Designing a minibinder against alanyl-tRNA synthetase

The target was an alphaproteobacterial sequence listed as alanyl-tRNA synthetase, possibly just one domain of the protein.

Target sequence: MFADQTLTPKEAVRVCALGTVAAGPMRYSELAGSVRHFCGRVMGPSLDLMGISIELLRYEGLVEAIDGQGMEDDALLTITDAGRRELYKLLTTRLRPSSDLTKLVITLKFRFLHLLDPKDQGKQIDMLLDVCESELVRFEDLRAASEKEGAPLLAWLDHDILQLRERLTWLERMRQSL

The starting design was a helical minibinder of 78 residues: SEEEEYELKRALKRILYKLIMRAMRLFEASPSADEADLEEIVRIYDQVMNIDATVDELLGLIRRVQQVIARLERANAQ

Computed backbone of the complex, before any changes:
């Protein structure tokens, strides 16, 4: 029985790894680095990036070595038929919108902002400015590194960057109005 | 003035975000980078996001991330 079909962070990393290696064989170190790069830009710097385990995918038969044995000799990895089926399954997983805790918290900050004194009201907007600005820098860095990616990702990144820039401008106006 | 200090902090944070991304690029490209480098980058990133950080603290964070960058650049040059 499946209680929740939204991907867990572990499953999202699995999608990234399988999708990356599906394009063609890659060395173990190259695949790990590519996954850390993409996930690190989207989520930001995190020690969770050290927990990305390509070896688990190999153990589960989703990728296999065609030159070398594994991590220790930087094996050349290719996706298996089982890996392609798993990738397709995870990519087509239904999205559940009710899991957006970050959006709830932000909305509550605005709902109850008036309960804070003016100095603390400013700090809440400044926190949102910091989050927005750091995300914009990360996504611009990802976009700059994505010149060879397919059109859907490029279109999404350009769209999302535009939205981040608009949000930054809006937050700046809100801050000044306080 | 308060307004000048506010604007300076925002400028310093923007510099830090870009330096952190540069450090991340070097870490990702380094065959000899270790977990301690990532730990330091993450600590710097967390401290940049602290709304109560002072100008002196932000300047200190710039020096710290520049040290990580220099270390990783030396490692990658080998």
């Amino acid at each position: 029985m499946f209680a929740d079909q939204t991907l867990t962070p572990k499953e999202a990393v699995r999608v990234c790894a399988l999708g990356t290696v599906a394009a063609g064989p890659m060395r173990y170190s190259e695949l790990a680095g590519s996954v850390r790069h993409f996930c690190g830009r989207v989520m930001g710097p995190s020690l969770d990036l050290m927990g990305i385990s390509i070896e688990l995918l190999r153990y589960e038969g989703l990728v296999e070595a065609i030159d070398g044995q594994g991590m220790e000799d930087d094996a050349l990895l290719t996706i298996t038929d089982a890996g392609r089926r798993e990738l397709y399954k995870l990519l087509t997983t239904r999205l559940r919108p009710s899991s957006d805790l970050t959006k709830l918290v932000i909305t509550l900050k605005f709902r109850f902002l008036h309960l804070l004194d003016p100095k603390d009201q400013g700090k809440q907007i400044d926190m949102l400015l910091d989050v927005c600005e750091s995300e914009l820098v990360r996504f611009e860095d990802l976009r700059a590194a994505s010149e060879k990616e397919g059109a859907p990702l490029l279109a999404w990144l350009d769209h999302d960057i535009l939205q981040l820039r608009e949000r930054l401008t809006w937050l700046e106006r809100m801050r000044q109005s306080l | 003035s308060e307004e000048e200090e506010y604007e300076l902090k925002r400028a310093l944070k923007r510099i830090l975000y870009k330096l952190i991304m540069r450090a991340m690029r070097l870490f990702e490209a380094s065959p000899s980078a270790d977990e301690a480098d990532l730990e330091e980058i993450v600590r710097i990133y967390d401290q940049v996001m602290n709304i109560d950080a002072t100008v002196d603290e932000l300047l200190g964070l710039i020096r710290r991330v520049q040290q990580v960058i220099a270390r990783l650049e030396r490692a990658n040059a080998q």

The site had two neighboring parts. One was a helical stretch of the target carrying the acids D126, D130, E133 and D141, with S134, V137 and R138 among them. The other held R36, H37 and R41, followed by a loop from P45 to M50. The binder met both with its first two helices.

None of these binders was made or tested, and all structures and outcomes are computed predictions. Each mutant was built on the running best and compared with it.

The first mutant changed K to R at position 13 and E to P at position 28, and it ranked worse. Binder R13 kept the salt bridge to target D130 but no longer packed against it. Binder P28 lost the glutamate's hydrogen bond to target H37 and its salt bridge to R41. Proline also tends to disrupt helices, making it the likelier culprit.

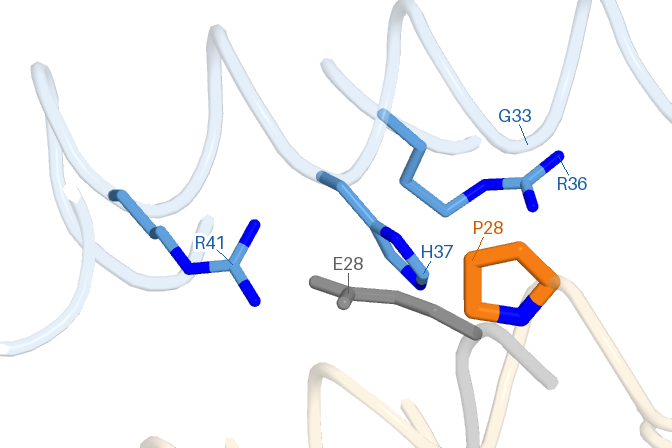
E to P at position 28 near target R36, H37 and R41, with the old side chain gray, the new one orange and target residues blue. The close-ups each come from a single predicted structure, whose polar contacts are dashed; some don't hold up in repeat predictions, and the text doesn't count them.

Replacing Y with S at position 17 and E with K at position 28 gave a design that ranked far worse. It could not be placed reliably on the target, leaving no new contacts to read. Serine removed a ring that had lain across target E133, S134 and V137, while lysine put a positive charge where an acid had paired with target R41. Either could have hurt.

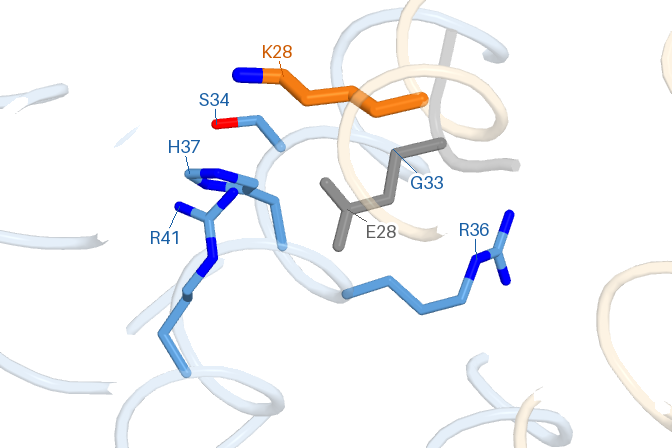
E to K at position 28, with target R36, H37 and R41.

With R to Y at position 10 and Y to E at position 45, predicted binding was much weaker. Binder Y10 hydrogen-bonded to target E172, but the arginine's salt bridges to E133 and E172 were gone. In the second helix, binder E45 still reached target P45 and S134, yet lost the tyrosine's packing on S134 and hydrogen bond to R138.

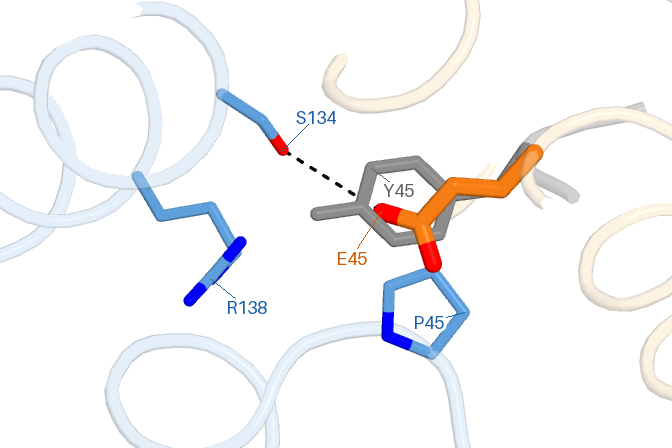
Y to E at position 45, with target P45, S134 and R138.

The next mutant, R to Y at position 25 and E to N at position 28, ranked worse. Both new side chains rested against target H37, and binder N28 also contacted R36. However, the salt bridges from binder R25 to target D141 and from binder E28 to target R41 disappeared. Neutral contacts apparently did not make up for matched charges.

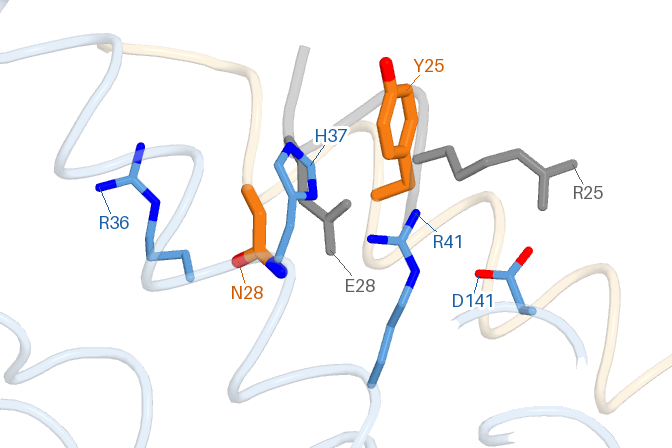
R to Y at position 25 and E to N at position 28, with target R36, H37, R41 and D141.

Changing K to T at position 13 and Y to I at position 45 produced a far worse ranking. The binding position was uncertain, so only the old contacts offered clues: binder K13 had paired with target D130, and binder Y45 had hydrogen-bonded to target S134 and R138. Threonine lacks the charge and isoleucine the hydroxyl, and neither is especially comfortable in a helix next to the residues' longer counterparts.

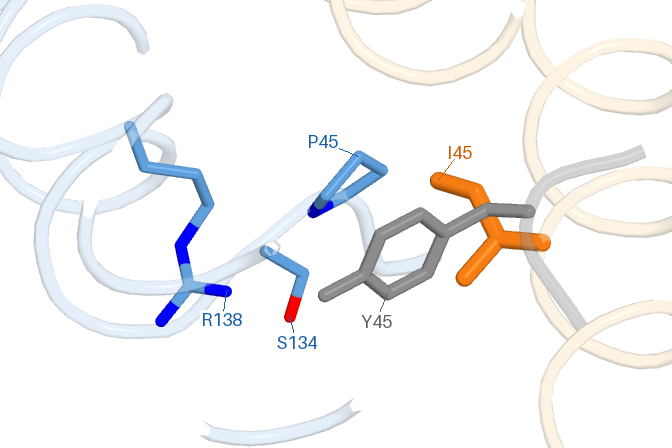
Y to I at position 45, laid onto the earlier design's pose, with target P45, S134 and R138.

V to T at position 48 with D to R at position 52 left the ranking about the same. Binder T48 only grazed target D130, where valine had made no consistent contact. In the loop after the second helix, binder R52 gave up the aspartate's salt bridge to target K123, suggesting that this pair mattered little.

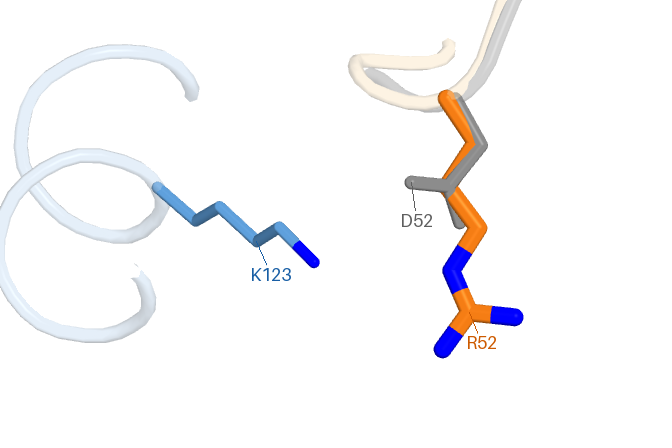
D to R at position 52, with target K123.

A mutant carrying Y to K at position 6 and M to Q at position 24 was predicted to bind far more weakly. Binder Y6 had packed against target D126 and hydrogen-bonded to it, whereas lysine did neither and sat near the like-charged target R175. Binder Q24 still lay against target P45, as methionine had, so the clearer damage was at position 6.

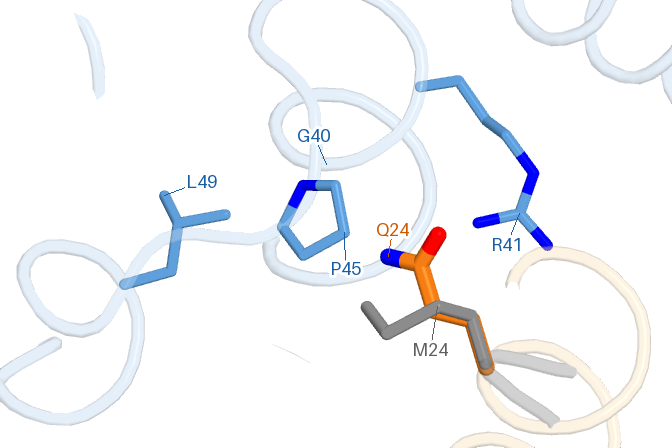
M to Q at position 24, with target G40, R41, P45 and L49.

Next came Y to W at position 17 and I to V at position 20, which ranked better. Binder W17 lost the tyrosine's hydrogen bond to the backbone of target D130, but packed on that residue as well as E133, S134 and V137. Binder V20 just brushed target P45, like the isoleucine before it. The broader ring was the more plausible source of the gain, and both replacements entered the running best.

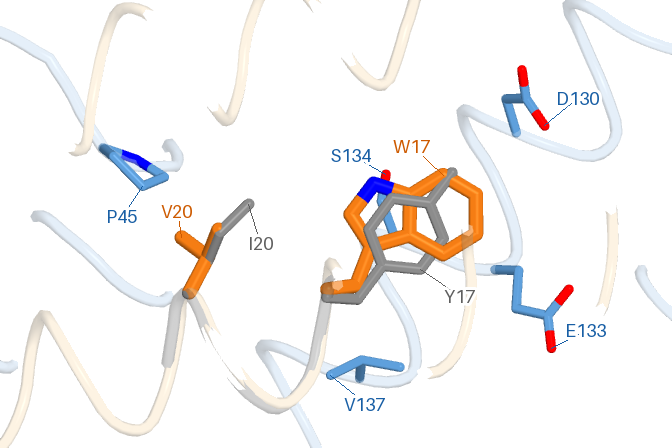
Y to W at position 17 and I to V at position 20, with target P45, D130, E133, S134 and V137.

M to Y at position 21 and V to F at position 42 together ranked far worse. Binder Y21 traded contact with target D141 for V137, and binder F42 extended along the target loop to L49 and M50. Meanwhile, binder Y45 lost its hydrogen bond to target R138. The rings may have crowded the interface, though the contacts alone did not explain so large a drop.

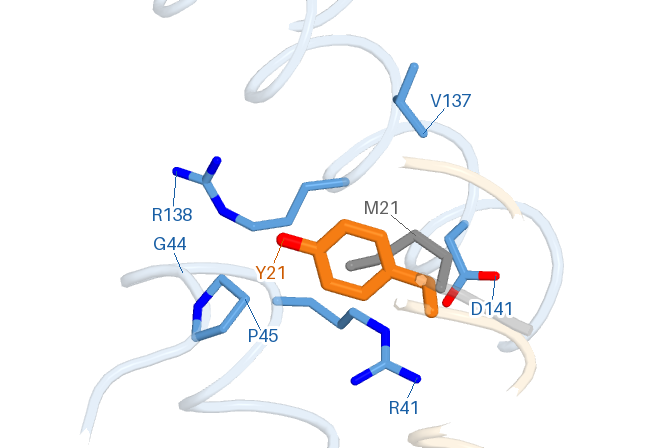
M to Y at position 21, with target R41, P45, V137, R138 and D141.

Predicted binding weakened with M to D at position 21 and V to Y at position 42. Methionine had packed among target R41, P45, R138 and D141, while aspartate packed only on V137 and brought its negative charge close to D141. Binder Y42 lost touch with target S46, and the hydrogen bond from binder Y45 to target R138 again disappeared.

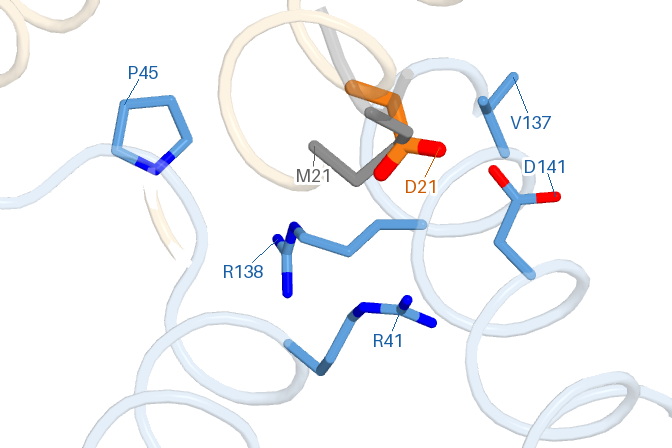
M to D at position 21, with target R41, P45, V137, R138 and D141.

The mutant with Y to F at position 6 and R to I at position 10 ranked far worse. Binder F6 still packed on target D126 but had no hydroxyl to bond with it. In the running best, binder R10 lay against target L129 and formed salt bridges with D130 and E133, whereas isoleucine made no lasting contact. Both replacements thus removed polar partners for the target's acids.

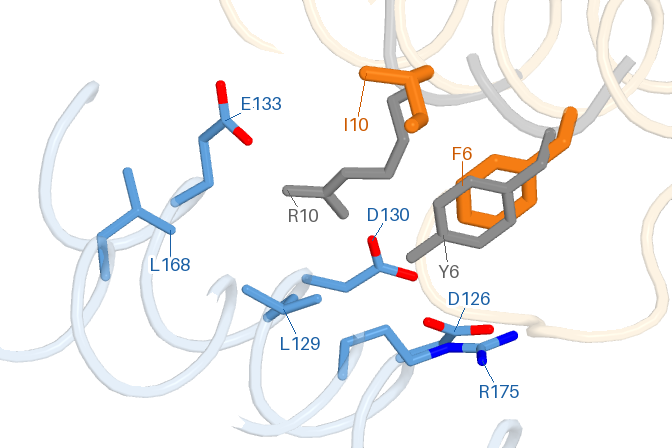
Y to F at position 6 and R to I at position 10, with target D126, L129, D130, E133 and R175.

Y to W at position 6 and L to Y at position 38 were predicted to tighten binding. Tryptophan, whose ring NH is a donor, kept the hydrogen bond to target D126 and packed on R175. In the second helix, binder L38 had touched only target M50, while tyrosine also reached R36, P45 and L49. Either ring could have helped, and both were carried into the running best.

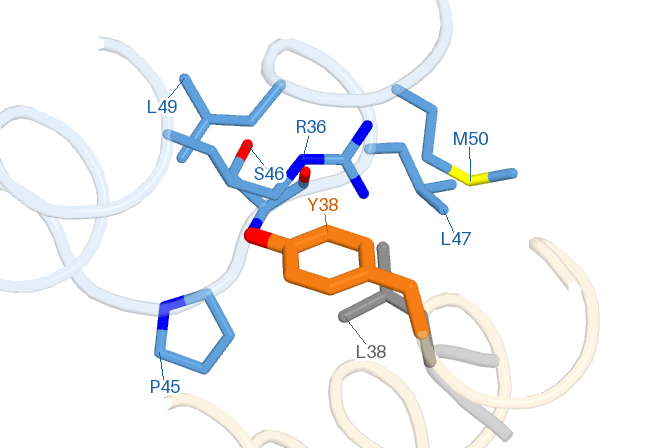
L to Y at position 38, with target R36, P45, L49 and M50.

Putting in W to K at position 17 and F to Y at position 27 made the design rank worse. Binder K17 formed salt bridges with target D130 and E133 and still packed on E133, S134 and V137, but lacked the ring's breadth. Binder Y27 lost the phenylalanine's contact with target R36, which binder E35 and Y38 also let go. The new charge pairs apparently could not offset these losses.

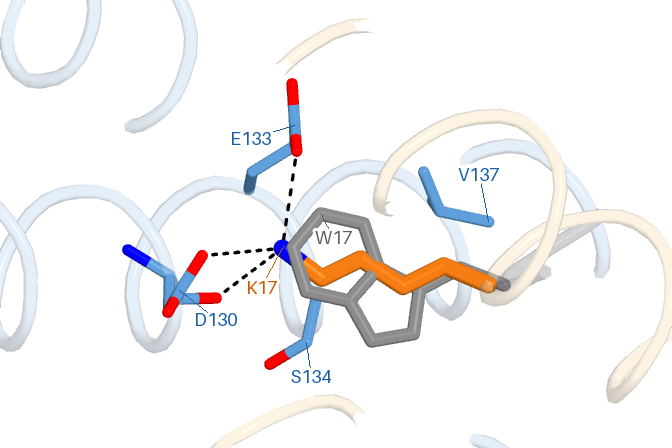
W to K at position 17, with target D130, E133, S134 and V137.

A mutant combining V to T at position 48 with M to F at position 49 ranked better. Binder F49 packed on target D130 and S134, where methionine had touched D130 and V131. Binder T48 again only skimmed target D130 and had earlier been part of a neutral pair, so the ring probably mattered more. Both replacements joined the running best.

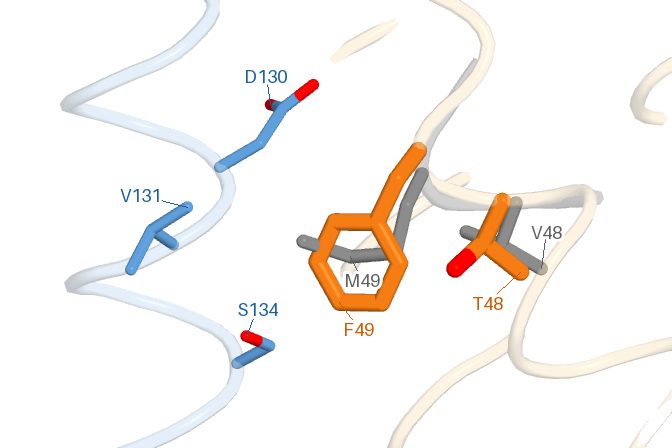
V to T at position 48 and M to F at position 49, with target D130, V131 and S134.

After R to P at position 10 and R to Q at position 25, the design was expected to bind more weakly. Proline lost the salt bridges to target E133 and E172 and may have distorted the first helix, where binder W6 lost its hydrogen bond to target D126. Binder Q25 avoided the arginine's like-charge encounter with target R41, but held D141 by a hydrogen bond instead of a salt bridge.

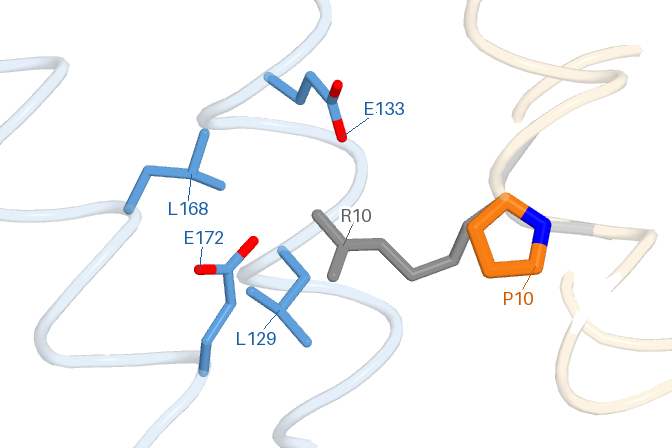
R to P at position 10, with target L129, E133, L168 and E172.

W to F at position 17, paired with Y to L at position 38, ranked worse. The smaller ring of binder F17 no longer covered target D130. Binder L38 touched target L47 and M50, but lost the tyrosine's packing on R36 and P45 and its hydrogen bond to the S46 backbone. Reduced reach at either position could explain the result.

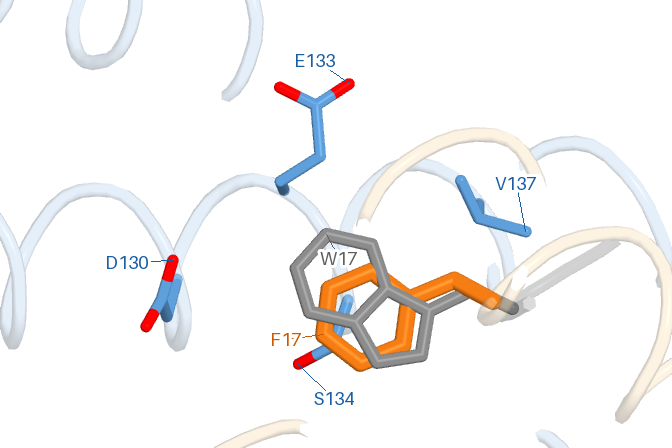
W to F at position 17, with target D130, E133, S134 and V137.

With W to I at position 17 and M to D at position 21, the ranking was far worse. Binder I17 kept target S134 and V137 but lost D130 and E133. Binder D21 gained a salt bridge to target R41, yet gave up the methionine's packing on R138 and D141 and again sat near the negative charge of D141.

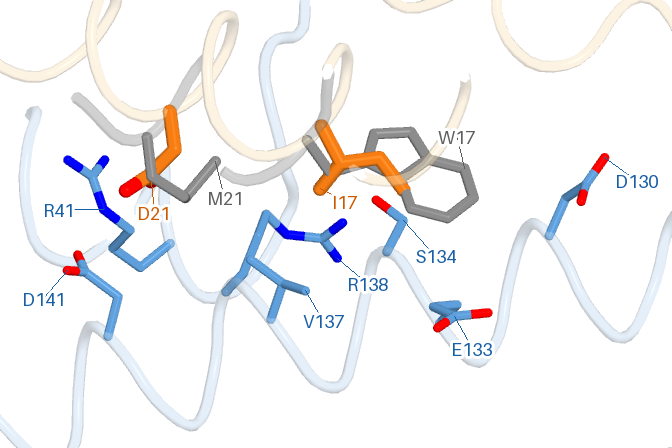
W to I at position 17 and M to D at position 21, with target R41, D130, E133, S134, V137, R138 and D141.

The best design overall carried the replacements W6, W17, V20, Y38, T48 and F49. It ranked far better than the start, and its interface was predicted with confidence.

Final sequence: SEEEEWELKRALKRILWKLVMRAMRLFEASPSADEADYEEIVRIYDQTFNIDATVDELLGLIRRVQQVIARLERANAQ

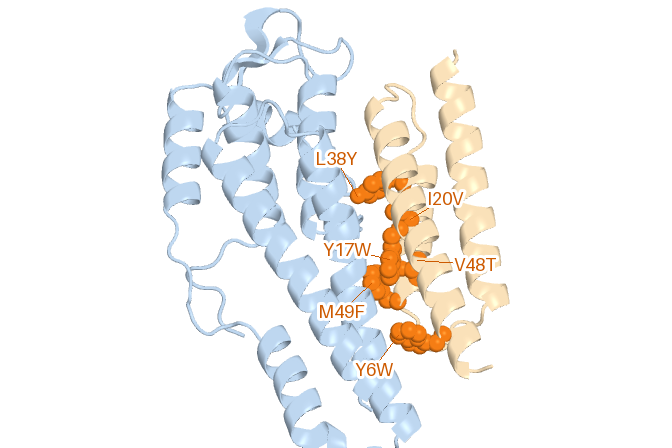
The final complex, with the target pale blue, the binder pale orange and side chains that differ from the start as orange spheres.

Because the replacements came in pairs, lessons about single positions remain inferences. Against this target, the predictions favored broad aromatic side chains at selected binder positions: W17 across target D130 to V137, F49 against D130 and S134, and Y38 between R36 and the loop. Binder position 6 seemed to need a ring that could also donate a hydrogen bond to target D126.

The predictions also favored keeping matched charges, with binder R10, K13 and R25 facing the target's acids and binder E28 facing H37 and R41. Binder Y45 appeared to suit the space between target P45 and R138, while binder D52 looked dispensable. Bulk was not welcome everywhere, as the better designs kept methionine at binder position 21 and valine at 42. The changes to avoid, on these predictions, were rings at those two positions, an acid near target D141, lysine near target R175, anything smaller than tryptophan at binder position 17, and proline within the first helix.